The target is the sulfur carrier protein ThiS from Bacteroidota.

Target sequence: MHVIVNQQAMELPDSASVPDLLSALQINSIKGIALAVNDQIVRREHWNDFRFSSNDNILIIKATQGG

Starting nanobody, numbered sequentially along the chain: QVQLVESGGGLVQAGGSLRLSCAASGRTFGIKFLGWFRQAPGKEREIVGAIIGRSGSTYYADSVRGRVTISRDYAQNTVYLQMNSLKPEDTAVYYCAAIGIVRSPETGGDILKYYWGQGTQVTVSS

Structure prediction before any mutation:
Amino acid sequence: MHVIVNQQAMELPDSASVPDLLSALQINSIKGIALAVNDQIVRREHWNDFRFSSNDNILIIKATQGG
Amino acid sequence: QVQLVESGGGLVQAGGSLRLSCAASGRTFGIKFLGWFRQAPGKEREIVGAIIGRSGSTYYADSVRGRVTISRDYAQNTVYLQMNSLKPEDTAVYYCAAIGIVRSPETGGDILKYYWGQGTQVTVSS
Repeated sequence: MHVIVNQQAMELPDSASVPDLLSALQINSIKGIALAVNDQIVRREHWNDFRFSSNDNILIIKATQGG
Repeated sequence: QVQLVESGGGLVQAGGSLRLSCAASGRTFGIKFLGWFRQAPGKEREIVGAIIGRSGSTYYADSVRGRVTISRDYAQNTVYLQMNSLKPEDTAVYYCAAIGIVRSPETGGDILKYYWGQGTQVTVSS
């Protein structure tokens, strides 16, 4: 399925979870990461249960993101 | 393009409260995120709390959840972080940050850009 991550188009497996997204982005440390989907925060306790939909707008917020 | 000015830091006793302010100015119409990060000595910078642009959805790190409240004055383009029940572990430089969508001069497509304030020191004595 097609999604948008930090303004970049990306393909994910159908019914992908948050861990699937992070693995696809090669993100190994979840410390200091916040996630919003369609302008709504998805808190870490819900990451394993949350499933992405086609055309989701995903914002990954990292403390080490450079300017 | 976007300037961020923090205020409200200082020294406080454990169990005390502080209210941090971050005023945003400049080209603020594309901001997706406005919030607070912190960095303690010898540690990596971490997110503390944030408000997602249009929705007003809020995020709080687990280490501060239940003790902080983030709010926004849309007319003043200001975000506030109210911190209560402060602990020595909360000692850090607190940075206001904004994330906006900007046009890449290289591709003409949209990309994210982070904007950072200069930081304000919060020190919590035991």

All structures and effects described here were computed from models of the binding interface, not measured.

## Mutant 1: positions 33, 110 and 112

The nanobody received three mutations: phenylalanine 33 to methionine in CDR1, and aspartate 110 to leucine and leucine 112 to alanine in CDR3. Phe33 had rested on target Ile61. Asp110 had contacted target Gln7 and made a backbone hydrogen bond to Gln8, while Leu112 covered target Asn6, Gln7 and Leu59.

The mutant was predicted to bind better and became the parent. Met33 kept the Ile61 contact, Leu110 only grazed the two glutamines, and Ala112 leaned on Asn6. The binder's Phe37, Ile99 and Tyr114 gained contacts along the target strand from Leu59 to Lys62. Trimming bulk may have let that strand settle closer, though no single mutation could be credited.

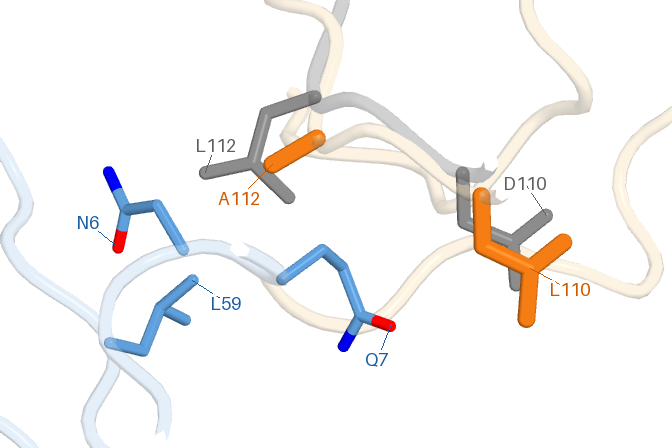
Leucine 112 to alanine and aspartate 110 to leucine, with old side chains gray, new ones orange, and target Asn6, Gln7 and Leu59 blue. Only one of the repeated predictions is pictured each time, with dashes for its possible hydrogen bonds; some don't hold up in repeat predictions, and the text doesn't count them.

## Mutant 2: position 57

Serine 57 to threonine added a methyl group in CDR2. The serine had touched target Gln40 and hydrogen-bonded to the backbone of Ile41.

Predicted binding was worse. Thr57 lost the hydrogen bond, and the binder's Arg54 and Ser55 lost contacts with target Asp39. The branched side chain probably fitted less closely against this target loop.

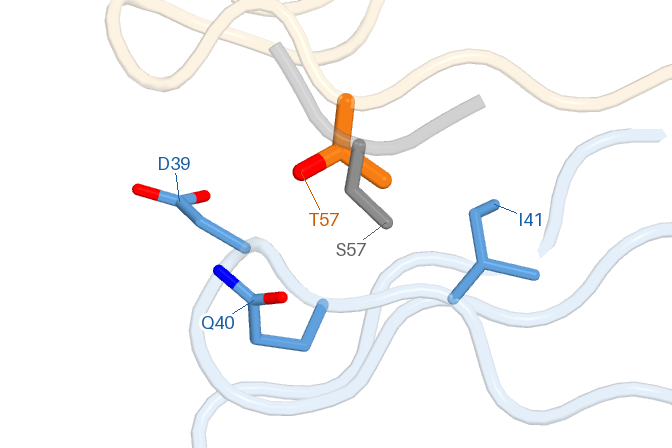
Serine 57 to threonine, beside target Asp39, Gln40 and Ile41.

## Mutant 3: positions 58, 111 and 114

This mutant combined threonine 58 to tryptophan, isoleucine 111 to proline and tyrosine 114 to phenylalanine. Thr58 had brushed target Ile41, and Ile111 target Gln7 and Gln8. Tyr114, in CDR3, had hydrogen-bonded to the target backbone at Ile60 and Lys62 and lain against Gln65.

It was predicted to bind far worse, and could not be placed reliably on the target. The missing hydroxyl, a loop stiffened by proline and the bulky tryptophan were all possible causes.

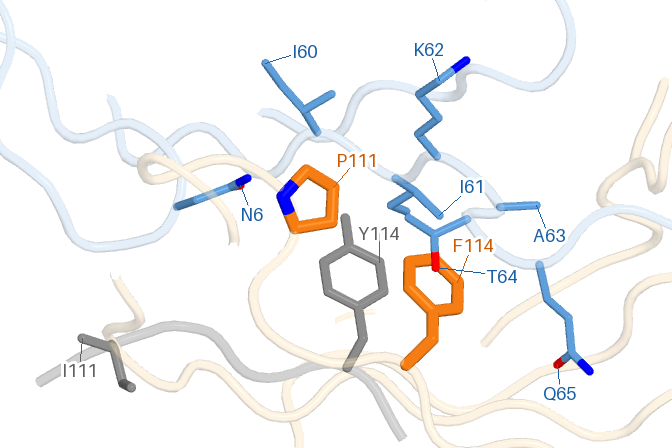
Tyrosine 114 to phenylalanine and isoleucine 111 to proline, with target Asn6 and Ile60 through Gln65.

## Mutant 4: positions 55, 57 and 110

Serine 55 to isoleucine and serine 57 to histidine came with leucine 110 to isoleucine. The CDR2 serines had hydrogen-bonded to the target backbone at Asp39 and Ile41, respectively; Leu110 had skimmed target Gln7 and Gln8.

The model predicted far worse binding. Both hydrogen bonds disappeared, as did the salt bridge from binder Arg54 to target Asp39, while Ile110 stayed peripheral. Larger side chains plausibly held CDR2 away from the backbone that the serines had reached.

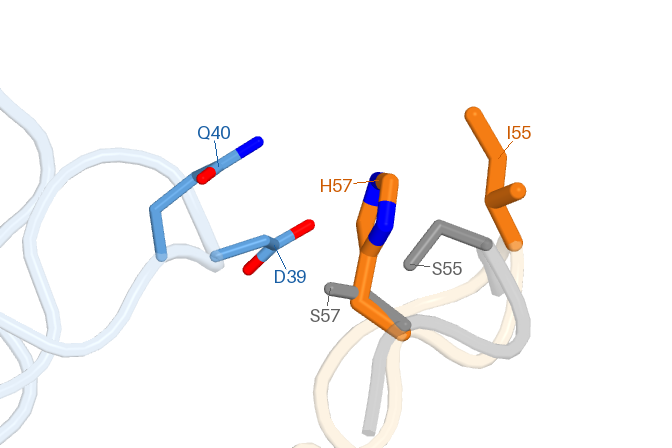
Serine 57 to histidine and serine 55 to isoleucine near target Asp39 and Gln40, with the parent superposed on the new pose.

## Mutant 5: positions 55, 58 and 59

CDR2 took serine 55 to tyrosine, threonine 58 to methionine and tyrosine 59 to glutamine. Ser55 had bonded to target Asp39, Thr58 had lightly touched target Ile41, and Tyr59 had covered both Ile41 and target Ala34.

This combination was predicted to bind far worse, with no trustworthy pose. Crowding at position 55 or the loss of an aromatic cover for two nonpolar residues could have been responsible.

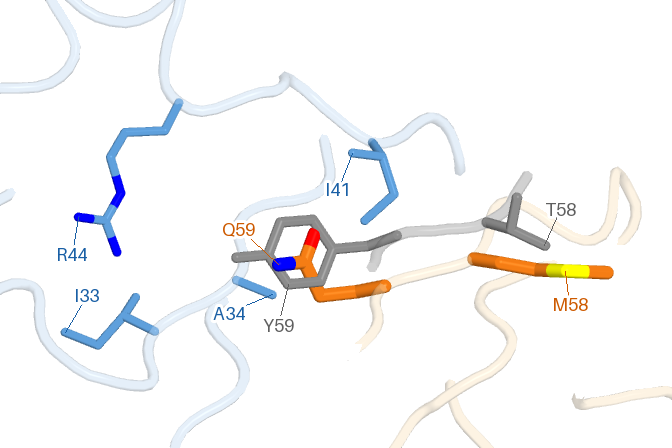
Tyrosine 59 to glutamine and threonine 58 to methionine, with target Ile33, Ala34, Ile41 and Arg44.

## Mutant 6: positions 54, 57 and 59

The mutations were arginine 54 to serine, serine 57 to threonine and tyrosine 59 to phenylalanine. Arg54 had formed a salt bridge with target Asp39, Ser57 had met target Gln40 and Ile41, and Tyr59 target Ala34 and Ile41.

Binding was predicted to be far worse. Ser54 and Thr57 hydrogen-bonded to Asp39 and Gln40, respectively, and Phe59 kept the tyrosine's partners. However, salt bridges from binder positions 54 and 65 were gone, and binder Ile52 left target Ala36. The new hydrogen bonds apparently did not compensate, and Thr57 had already been unfavorable alone.

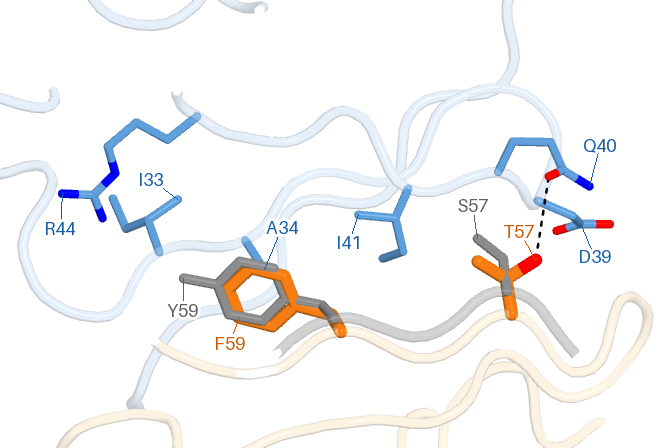
Tyrosine 59 to phenylalanine and serine 57 to threonine, with target Ile33, Ala34, Asp39 through Ile41, and Arg44.

## Mutant 7: position 33

Methionine 33 to leucine exchanged one hydrophobic CDR1 side chain for another. The methionine had lain against target Ile61.

The mutant was predicted to bind far worse. Leu33 still touched Ile61, so the contacts did not explain the drop. Perhaps branched leucine followed the surface less well than flexible methionine.

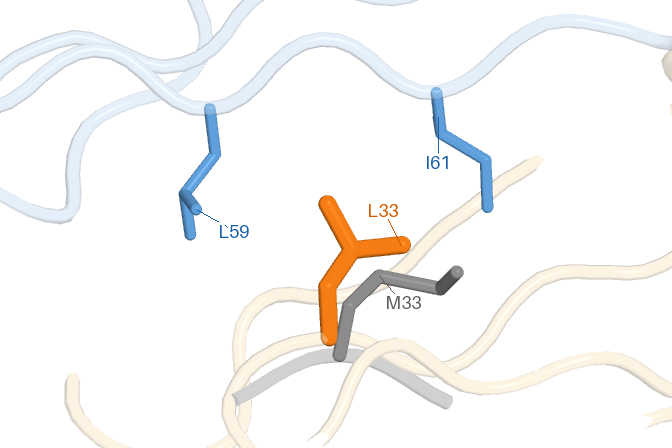
Methionine 33 to leucine, beside target Leu59 and Ile61.

## Mutant 8: position 32

Lysine 32 to histidine altered a CDR1 residue that only just reached target Asp39 and Leu59.

The prediction was for worse binding. His32 retained only a faint contact with Asp39, although binder Leu110 gained a backbone hydrogen bond to target Gln8. Shorter and mostly uncharged, histidine may have offered less attraction to the aspartate.

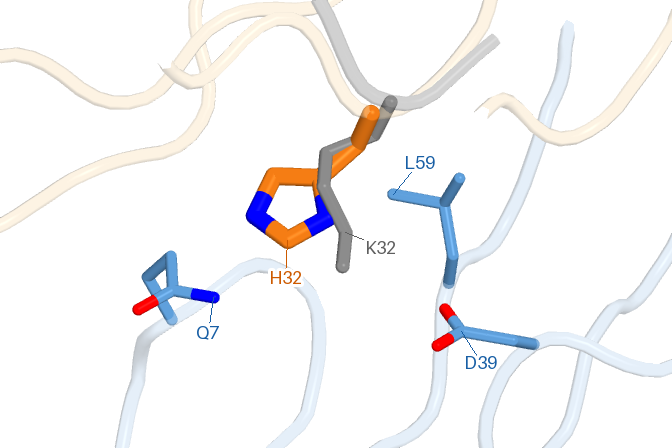
Lysine 32 to histidine, with target Gln7, Asp39 and Leu59.

## Mutant 9: positions 59, 99 and 114

Tyrosine 59 to isoleucine was joined by isoleucine 99 to arginine and tyrosine 114 to phenylalanine. Tyr59 had covered target Ala34 and Ile41. In CDR3, Ile99 had contacted target Leu59 and Ile61, and Tyr114 had bonded to the same strand's backbone.

Far worse binding was predicted, and the placement was uncertain. A long, charged arginine probably suited those hydrophobic residues poorly, but either tyrosine replacement could also have contributed.

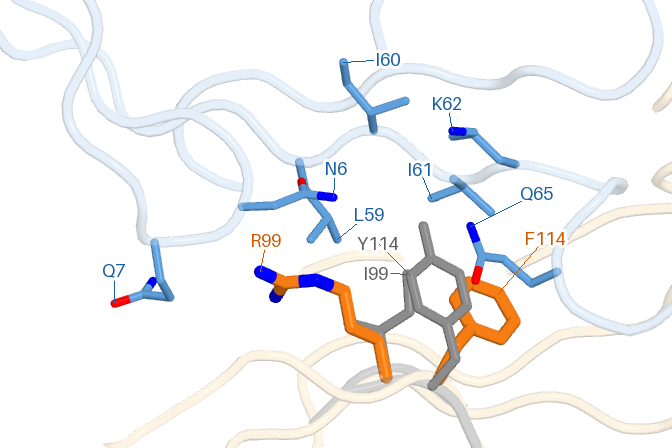
Tyrosine 114 to phenylalanine and isoleucine 99 to arginine, superposed on the parent's pose, near target Asn6, Gln7, Leu59 through Lys62, and Gln65.

## Mutant 10: position 52

Isoleucine 52 to valine removed one carbon from a CDR2 residue that sat against target Ala36, Asp39 and Ile41.

This mutant was predicted to bind better and replaced the parent. Val52 kept Asp39 and Ile41, while binder Met33 spread onto target Ala34 and Ala36 and binder Lys32 reached target Leu59. The smaller side chain seemingly made room for methionine, outweighing losses that included the binder's Arg54 salt bridge.

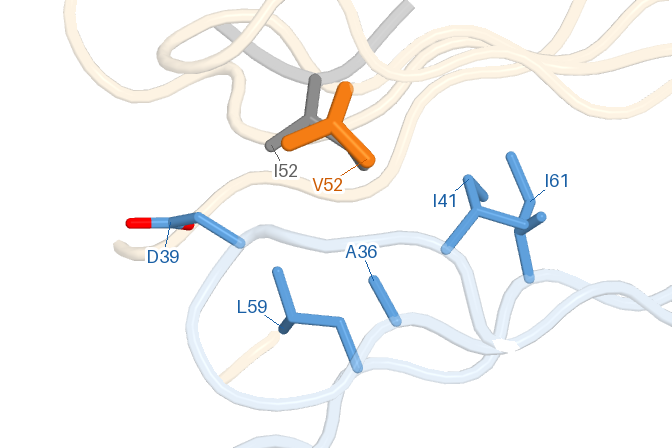
Isoleucine 52 to valine, with target Ala36, Asp39, Ile41, Leu59 and Ile61.

## Mutant 11: position 33

Methionine 33 to tyrosine put a ring where the side chain now contacted target Ala34, Ala36 and Ile61.

Predicted binding became far worse, and no dependable complex emerged. The starting design had accommodated phenylalanine here, so ring size alone was an incomplete explanation. Burying a hydroxyl on this nonpolar patch may have been costly.

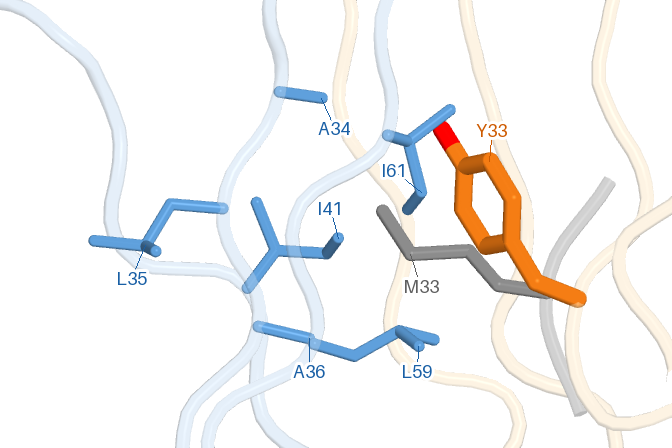
Methionine 33 to tyrosine, with target Ala34 through Ala36, Ile41, Leu59 and Ile61.

## Mutant 12: positions 34, 101 and 109

Leucine 34 to valine accompanied isoleucine 101 to threonine and glycine 109 to arginine. Leu34, in CDR1, had grazed target Ile61. In CDR3, Ile101 had rested on target Gln7, and Gly109 had no lasting partner.

The mutant was predicted to bind about as well as the parent, which was kept. All three positions retained their roles; binder Arg54 regained its salt bridge, and binder Ala112 lost contact with Gln7. These peripheral sites appeared tolerant, although opposing effects could have cancelled.

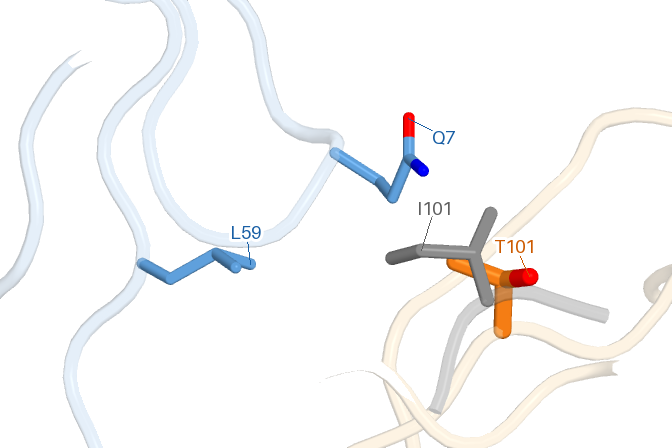
Isoleucine 101 to threonine, beside target Gln7 and Leu59.

## Mutant 13: position 58

Threonine 58 to asparagine changed a CDR2 residue whose backbone hydrogen-bonded to target Arg43 in this parent.

It was predicted to bind worse. Asn58 lost that bond and merely brushed target Ile41, and binder Ser57 no longer nestled against Ile41. Threonine favors an extended backbone and may have held this segment in position.

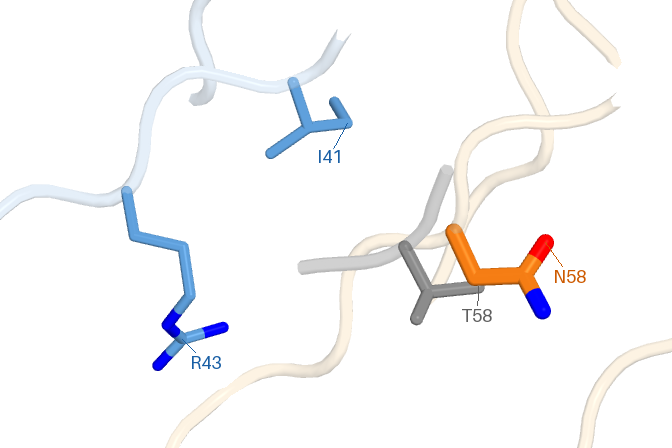
Threonine 58 to asparagine, near target Ile41 and Arg43.

## Mutant 14: position 113

Lysine 113 to glutamate reversed the charge of a CDR3 residue with no persistent target contact.

Predicted binding was essentially unchanged, and the parent stayed. Glu113 also had no partner, though binder Trp116 gained contact with target Gln65. The side chain probably faced solvent, where charge mattered little.

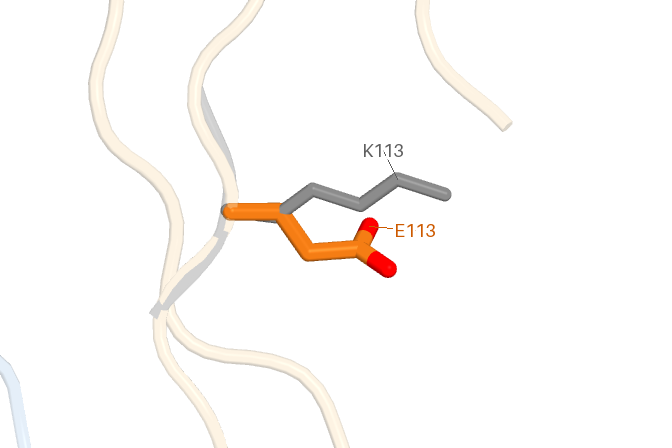
Lysine 113 to glutamate, with no target residue close enough to draw.

## Mutant 15: position 99

Isoleucine 99 to threonine introduced a hydroxyl into CDR3. In this parent, the isoleucine leaned only on target Asn6.

Better binding was predicted, and the mutant became the parent. Thr99 hydrogen-bonded to the target's Ile60 backbone and to Gln65, and the backbone of binder Ala98 also bonded to Gln65. Binder Tyr114 gave up its own bond to Ile60, and binder Met33 traded target Ala36 for Leu59. A small polar side chain likely satisfied groups that isoleucine could not.

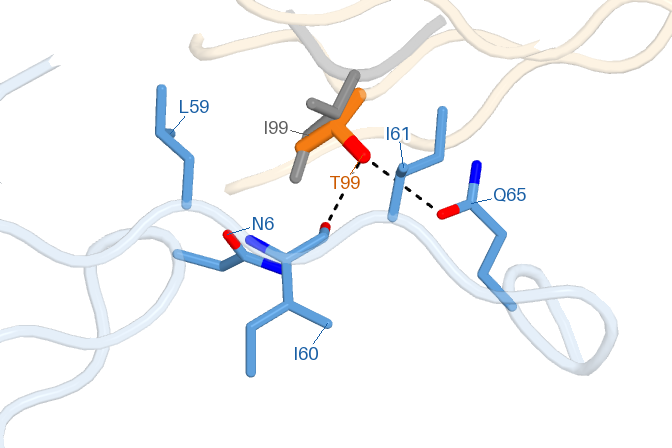
Isoleucine 99 to threonine, with target Asn6, Leu59 through Ile61, and Gln65.

## Mutant 16: position 98

Alanine 98 to valine enlarged the CDR3 residue whose backbone bonded to target Gln65.

The mutant was predicted to bind far worse. Val98 only skimmed target Ile61; its bond to Gln65 vanished, along with both hydrogen bonds from binder Thr99. Binder Tyr114 returned to the target's Ile60 backbone, but the added bulk had probably displaced a more valuable network.

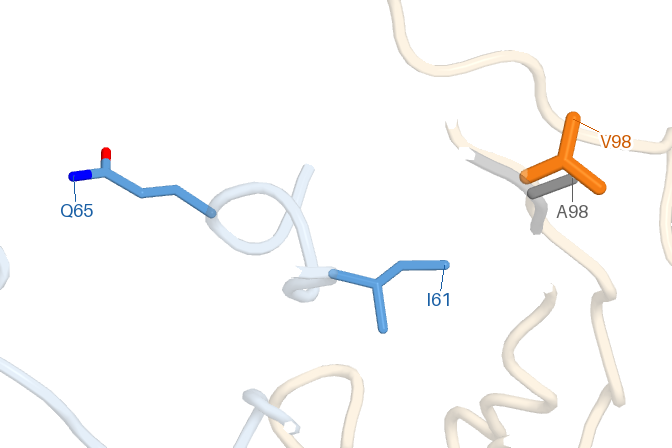
Alanine 98 to valine, beside target Ile61 and Gln65.

## Mutant 17: position 54

Arginine 54 to lysine preserved the charge of a CDR2 residue lying against target Asp39.

The two were predicted to bind similarly, so arginine stayed. Lys54 made the same contact, suggesting that either long, basic side chain served.

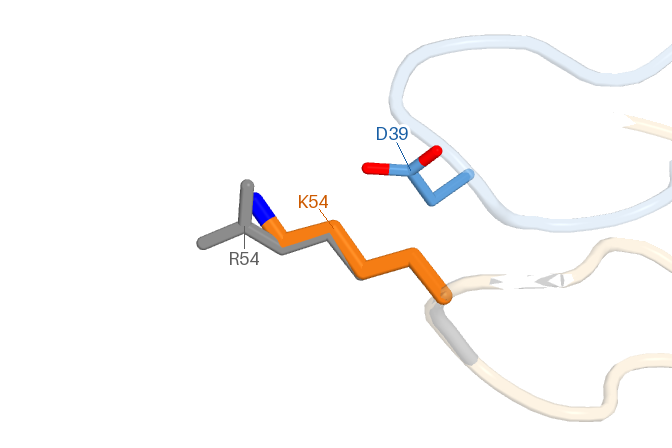
Arginine 54 to lysine, beside target Asp39.

## Mutant 18: positions 29, 99 and 101

This mutant carried phenylalanine 29 to serine, threonine 99 to leucine and isoleucine 101 to threonine. Phe29, in CDR1, had no stable target contact. Thr99 had bonded to target Ile60 and Gln65, and Ile101 had touched target Asn6 and Gln7.

Binding was predicted to be far worse. Leu99 contacted target Leu59 but made neither hydrogen bond, Thr101 kept only Gln7, and binder Met33 and Ile47 left target Ala34. Losing the hydroxyl at 99 was a likely cause, although Ser29 might also have loosened CDR1.

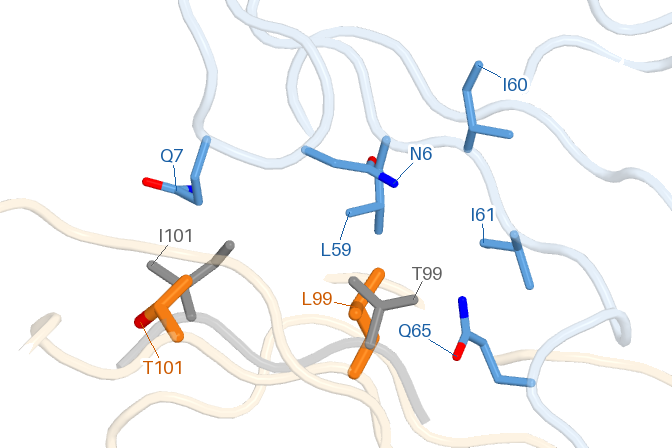
Threonine 99 to leucine and isoleucine 101 to threonine, with target Asn6, Gln7, Leu59 through Ile61, and Gln65.

## Mutant 19: position 34

Leucine 34 to valine, now on its own, shortened a CDR1 residue in slight contact with target Ile61.

Predicted binding stayed about the same, and the mutation was not kept. Val34 touched Ile61 just as lightly, consistent with a minor role at the interface.

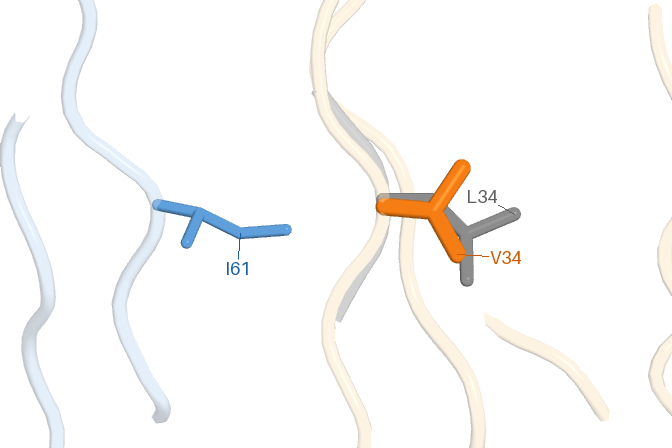
Leucine 34 to valine, near target Ile61.

## What the predictions favored

Mutant 15 was the best design, carrying Met33, Val52, Thr99, Leu110 and Ala112. It had a confidently modelled interface and was predicted to bind far better than the starting nanobody.

Final sequence: QVQLVESGGGLVQAGGSLRLSCAASGRTFGIKMLGWFRQAPGKEREIVGAIVGRSGSTYYADSVRGRVTISRDYAQNTVYLQMNSLKPEDTAVYYCAATGIVRSPETGGLIAKYYWGQGTQVTVSS

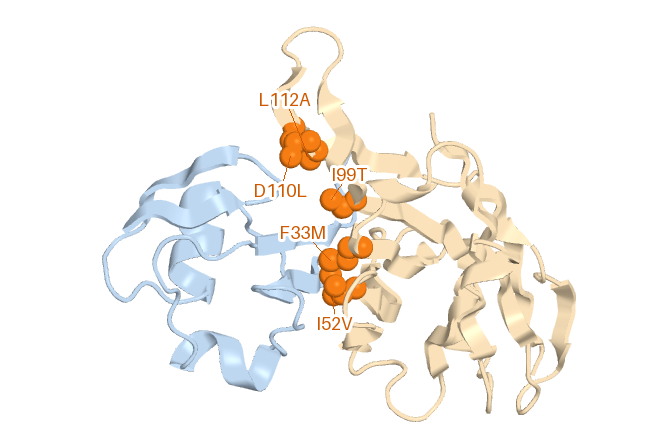
The final complex, with the target pale blue, the binder pale orange, and side chains that differ from the start as orange spheres.

On the target's hydrophobic strands, around Ala34, Leu59 and Ile61, the predictions favored flexible methionine at binder position 33, with compact valine at 52 nearby. The binder's Tyr59 and its unmutated framework residues Phe37, Ile47 and Trp116 extended the interface.

At the polar edges, they favored small hydrogen-bonding side chains: serines at binder positions 55 and 57 for the target's Asp39 to Ile41 loop, and Thr99 beside a small Ala98 for target Ile60 and Gln65. The binder also fared best in the models with threonine at 58, lysine at 32 and either lysine or arginine at 54, while positions 34 and 113 tolerated the changes tried.

The predictions argued against leucine or tyrosine at binder position 33, extra bulk at 57 or 98, and hydrophobic side chains at 99. Replacing the binder's Ser55, Tyr59 or Tyr114 also looked risky, although those mutations were only ever tested in combination.